# Designing a minibinder against a FeoA-like domain

An arginine projects from a strand of the target toward a row of glutamates on the binder's helix. Nearby lie a hydrophobic patch and an exposed strand edge, which pairs with the binder's first strand. The target is a ferrous iron transporter FeoA-like domain-containing protein from Eubacteriales, and the binder has 79 residues.

Target sequence: MYALSKAQAGDICTIKWMFGLPEAVDFLRQHHVEEGETIQVIRKLRDSLIIGVQNERVALGKEIADRIQV

Starting binder: MKKAKRIVKEFYRELKKEVKEAEKKGKKGIQPIVVILHHHHHHHFFTFELKFHPEENLEKVLEKLAEKFKELLKKVEKQ

In silico complex, binder last:
Amino acid sequence: MYALSKAQAGDICTIKWMFGLPEAVDFLRQHHVEEGETIQVIRKLRDSLIIGVQNERVALGKEIADRIQV
Amino acid sequence: MKKAKRIVKEFYRELKKEVKEAEKKGKKGIQPIVVILHHHHHHHFFTFELKFHPEENLEKVLEKLAEKFKELLKKVEKQ
């Protein structure tokens, strides 16, 4: 188990748990970023990443990705 | 604050690449784009949602993307 921020482009991950500010976590869940969901890392940037989840692209800052365990 | 501005510019550059690559696969390859940026200054964070219809042409999609990122940059700079 490791932080999503450490995943590499192309990785397919299943979210095991996540934490952070309640509003940030709620926003993630509204966009299908939640426990049990499978995501793919599309691009990894210096301080952020872009993931694919269902039919959306989600761009996350590193601070948010640090709090998502996969 | 300068870090957040840099991240927004990187998102814009990379999402623009995503749109152009999706266009090569046809309009069905264009996906909705959601941007969630957490800015750890006084516990603020910035989010916006940008959705595209598969039938929109590339120029309109890129214009919408640029407009949304201009708005995001203004929000980040107001911190």

All structures and outcomes here are computed rather than measured, reflecting how a structure prediction model judges each variant's interface. Every edit is made in the binder, on the current lead, which at first is the starting design.

## 1. V34F

V34, in the first strand, touches target H31 and forms backbone hydrogen bonds with target R57 and A59. Phenylalanine is predicted to be tolerated, without gain, and is not kept. F34 rests against target A59 and loses the earlier contacts, so new packing may offset the loss.

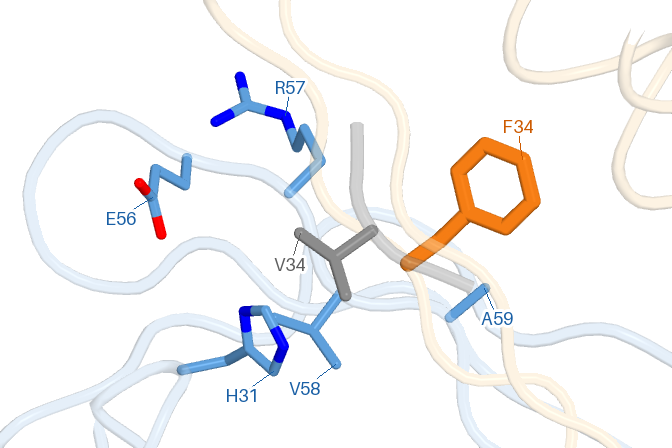
V34F near target H31, R57 and A59, with the old side chain gray, the new one orange and target residues blue. Each close-up shows one of several predicted models, with close polar atoms joined by dashes; the text counts only contacts that most of the models share.

## 2. V8I

V8 lies in the first helix and has no lasting contact with the target. The modelled interface is essentially unchanged, and the current lead stays. Isoleucine also makes no stable contact, which probably explains the indifference.

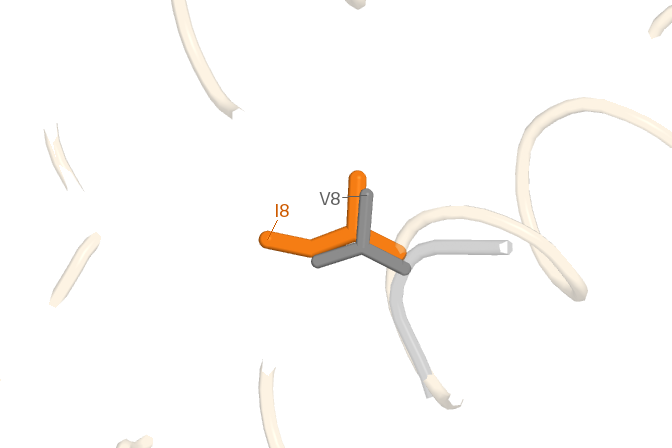
V8I, with no target residue close enough to draw.

## 3. E18K

Helix residue E18 lies against target R43 and forms salt bridges with target R43 and R57. The calculation disfavors the edit, and E18 stays. The variant cannot be placed reliably, but repulsion between lysine and the arginines is a likely cause.

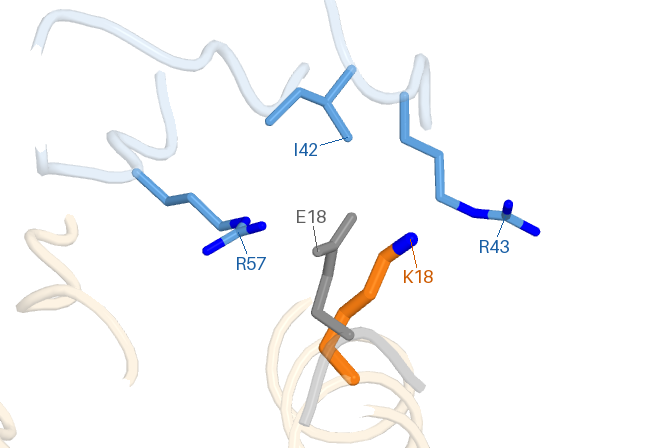
E18K with target I42, R43 and R57.

## 4. K3E/K17T

On the helix, K3 rests against target D47, while K17 only grazes target R43. The pair is predicted to be neutral and is not adopted. Neither new residue holds a target contact, though binder E18 now touches target I42 and binder K27 approaches the similarly charged target R57. Neither lysine seems essential here.

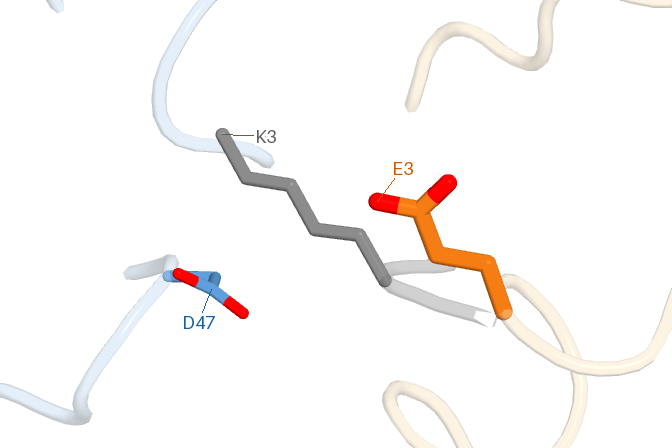
K3E beside target D47.

## 5. K3R/E14A

K3 touches target D47, and E14 lies against target R43 and L45, forming a salt bridge with the arginine. By the model, this variant is about as likely to bind, so the current lead stands. R3 forms salt bridges with target D47 and E63, while A14 keeps only target L45. Gain and loss may cancel, or both may matter little.

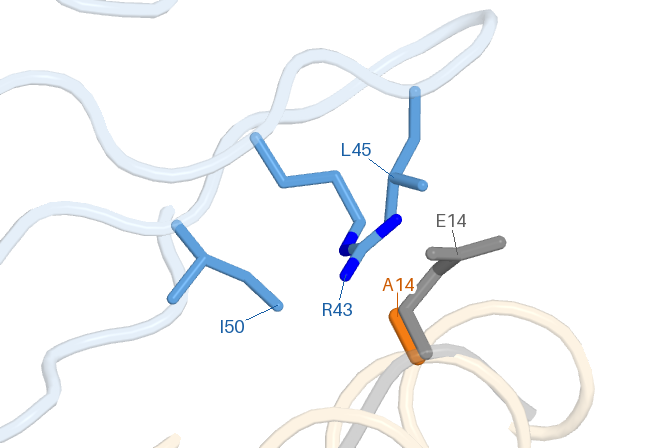
E14A with target R43, L45 and I50.

## 6. I7T

Helix residue I7 sits against target D47. With threonine the modelled interface improves, and this variant becomes the current lead. T7 only brushes target D47 and S48, while binder P32 gains contact with target E56 and binder H40 a hydrogen bond to target E63. A smaller, polar side chain plausibly suits this charged loop better.

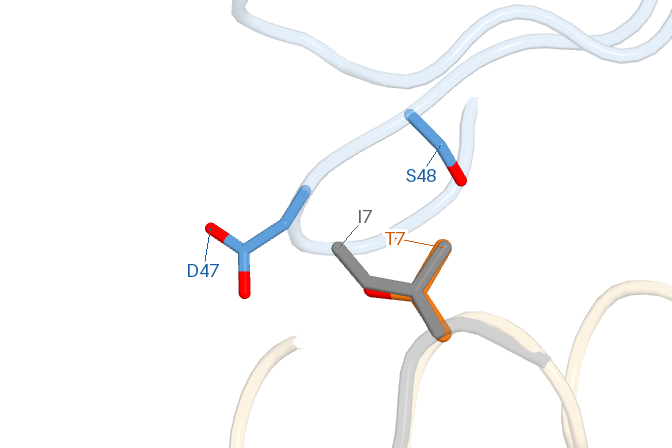
I7T beside target D47 and S48.

## 7. A22I

A22, late in the first helix, has no consistent target partner. Isoleucine is predicted to be damaging and is dropped. No dependable pose emerges, and the contacts offer no explanation, although added bulk might disturb the binder's own packing.

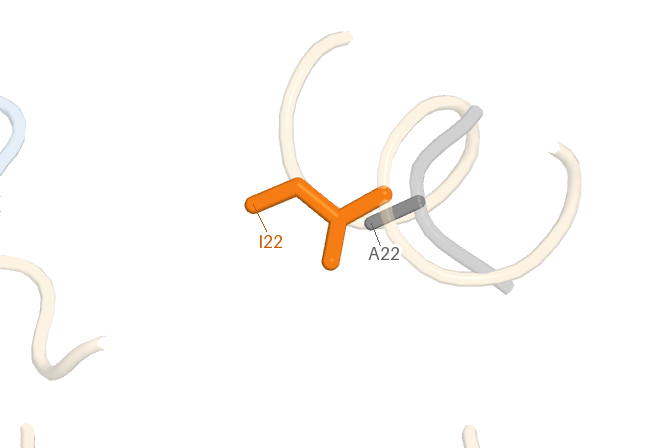
A22I laid onto the earlier pose, with no target residue near enough to draw.

## 8. E10I

E10, on the helix, makes only glancing contact with target L45 and R46. The calculation strongly disfavors isoleucine, so E10 remains. The model finds no convincing placement for the variant, and such light original contacts do not explain so large an effect.

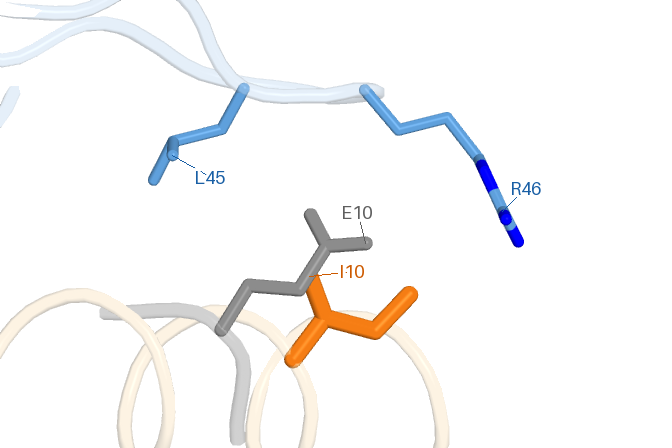
E10I with target L45 and R46.

## 9. K25E

K25, near the end of the first helix, holds no stable target contact. The variant is less likely to bind, by the model, and is set aside. E25 has no partner either, so any cause is probably indirect, perhaps a negative charge placed unfavorably at the helix's C-terminal end.

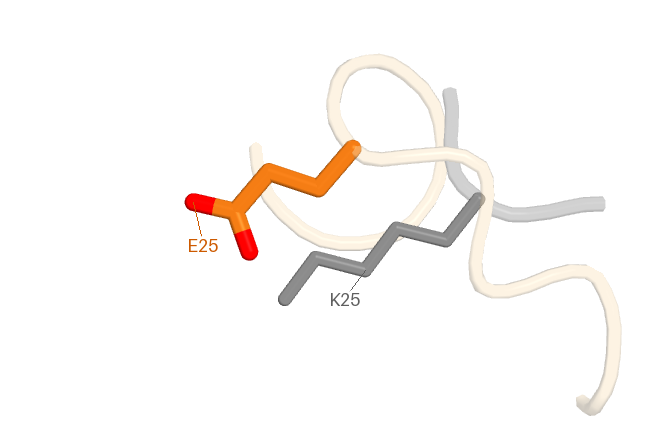
K25E, with no target residue within drawing range.

## 10. Q31S/F48Y

Q31 in the first strand skims target N55 and E56, and F48 in the second skims target F27. The modelled interface deteriorates, and neither edit is kept. S31 hydrogen-bonds to the backbone of target N55, and Y48 stays marginal. Elsewhere, binder F11 and V34 lose contact with target L60 and V58 respectively, and binder H40 loses its hydrogen bond to target E63. These losses may outweigh the new bond, but neither edit can be singled out.

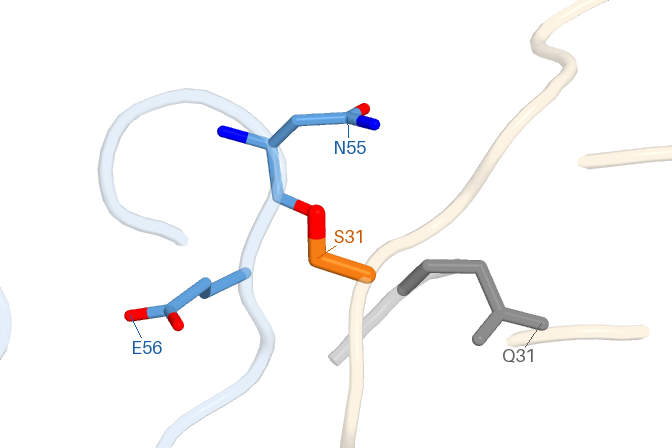
Q31S with target N55 and E56.

## 11. P32V/I33V

In the first strand, P32 touches target E56 and pairs with the backbone of target R57, which binder I33 hardly reaches. The double edit is predicted to be advantageous and becomes the current lead.

V32 only grazes target R57, but V33 nestles against target F27, H31 and V58 and forms backbone hydrogen bonds with target R57 and A59. Binder V34 leaves target F27 and H31, binder G29 and Q31 gain hydrogen bonds to target N55, and binder K3 gains a salt bridge to target D47. The strand appears to slip by one residue, with V33 taking over from V34. Replacing proline restores a backbone NH and may ease strand pairing, although the edits are not tested separately.

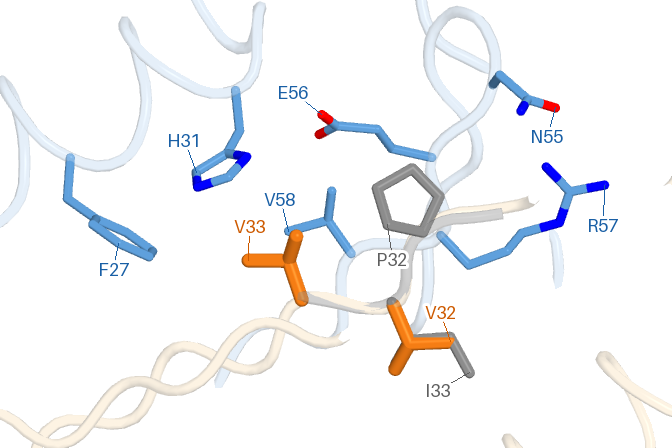
P32V/I33V with target F27, H31, E56, R57 and V58.

## 12. R6F/H43F

Helix residue R6 lies near the like-charged target R46, and H43 in the second strand touches target L21. The modelled interface deteriorates sharply, and both edits are discarded. F6 has no lasting contact, while F43 reaches target L21, A24 and I64. The binder shifts, losing the newly gained bonds to target D47 and N55. Either ring could be responsible, so extra local packing is no guarantee of a better interface.

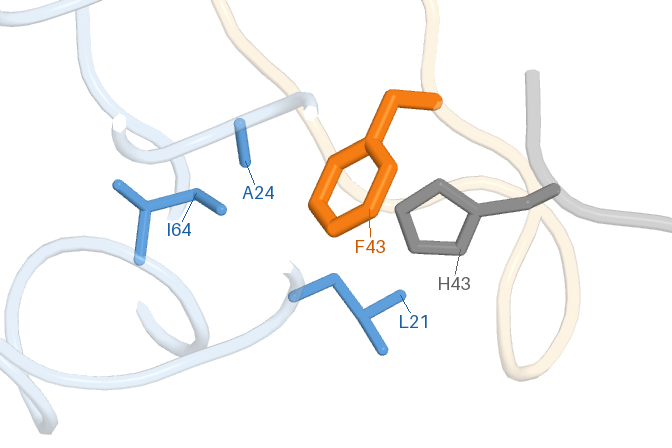
H43F with target L21, A24 and I64, the old binder laid onto the new pose.

## 13. I30K

I30 begins the first strand and leans on target N55. Lysine is disfavored by the calculation and is not retained. K30 scarcely reaches that asparagine, binder G29 and Q31 lose their hydrogen bonds to it, and binder K3 touches target D47 without a salt bridge. The β-branched isoleucine may help hold this end of the strand in place.

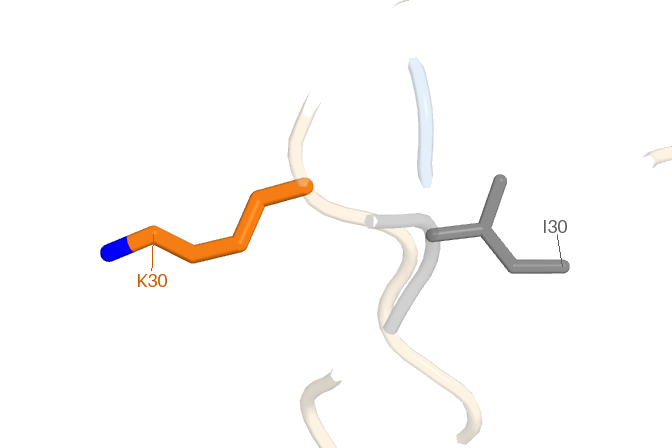
I30K, the old binder laid onto the new pose, with no target residue close enough to draw.

## 14. F11E

F11 extends from the helix onto target L45, S48, A59 and L60. By the model, the variant is far less likely to bind, and F11 stays. No reliable pose is found. The edit probably removes a hydrophobic anchor and forces a charge against a largely nonpolar surface.

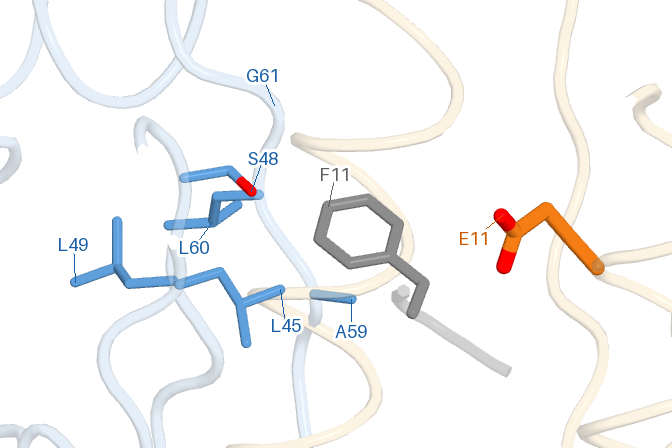
F11E laid onto the earlier pose, with target L45, S48, A59 and L60.

## 15. I36K/E49H

In the current lead, first-strand I36 only brushes target G61, while second-strand E49 touches and hydrogen-bonds to target H31. The pair is predicted to be severely damaging and is rejected. The model cannot settle on a placement. Lysine may disrupt a hydrophobic strand, or histidine may spoil the contact with target H31, but the effects cannot be separated.

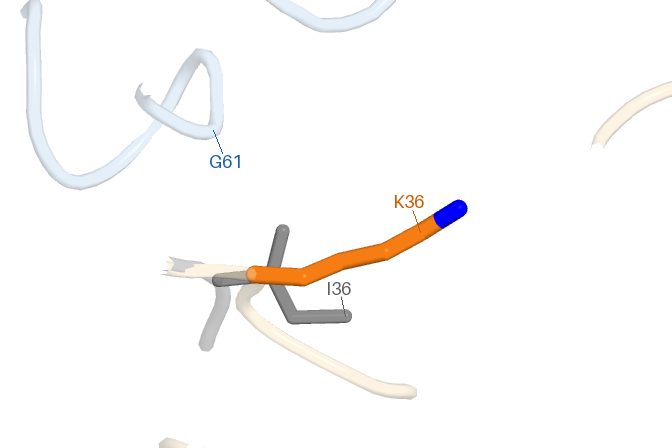
I36K beside target G61.

## 16. H43V

H43, in the second strand, rests on target L21. Valine is favored by the calculation and is carried forward. V43 contacts target A24, binder T47 reaches target H31, and binder K3 adds a salt bridge to target E63. In exchange, binder E10 nears the like-charged target D47, binder H39 leaves target E63, and the hydrogen bonds from binder G29 and E49 to target N55 and H31 disappear. A compact, strand-forming side chain may seat the sheet better against the target's helix. The earlier phenylalanine came with R6F, so it does not establish a size limit.

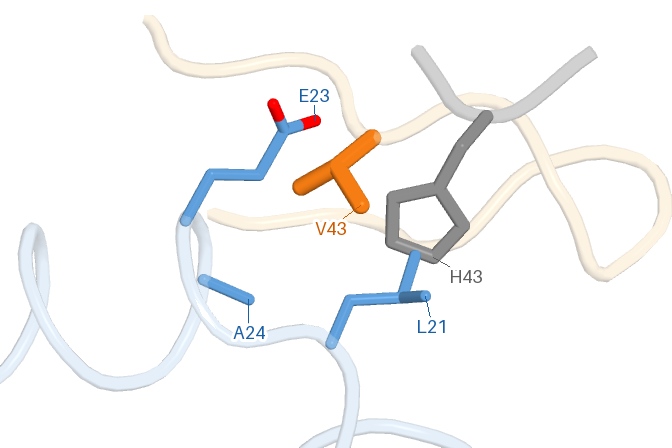
H43V with target L21, E23 and A24, the old binder laid onto the new pose.

## What this target wants from a binder

The best design overall carries I7T/P32V/I33V/H43V. Its interface is modelled with confidence and is strongly favored over that of the starting design.

Final binder: MKKAKRTVKEFYRELKKEVKEAEKKGKKGIQVVVVILHHHHHVHFFTFELKFHPEENLEKVLEKLAEKFKELLKKVEKQ

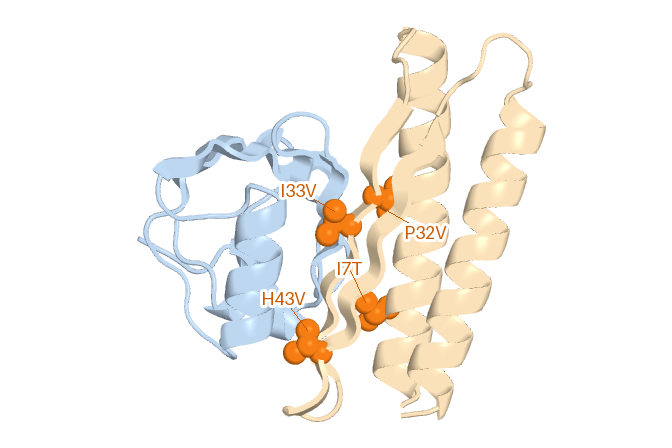
The final complex, with the target pale blue, the binder pale orange and side chains that differ from the start as orange spheres.

The predictions favor a binder strand whose backbone pairs with target R57, A59 and G61, here through Q31, V33 and V35. Hydrophobic side chains at binder positions 33, 35 and 37 cover target F27, V58, L60 and I64. Alongside, binder V43, F45 and T47 meet the target's helix around A24, F27 and H31, with valine preferred to histidine at position 43.

On the binder's helix, the predictions favor a large nonpolar residue at 11, glutamate at 18 facing target R43 and R57, and the small, polar threonine at 7 near target D47. Binder positions 3, 8, 14, 17 and 34 tolerate the edits tried on the starting design.

The model argues against a negative charge at binder position 11 and against lysine at 18 or 30. It also disfavors E10I, A22I and K25E, so a position with little or no target contact is not automatically free to change.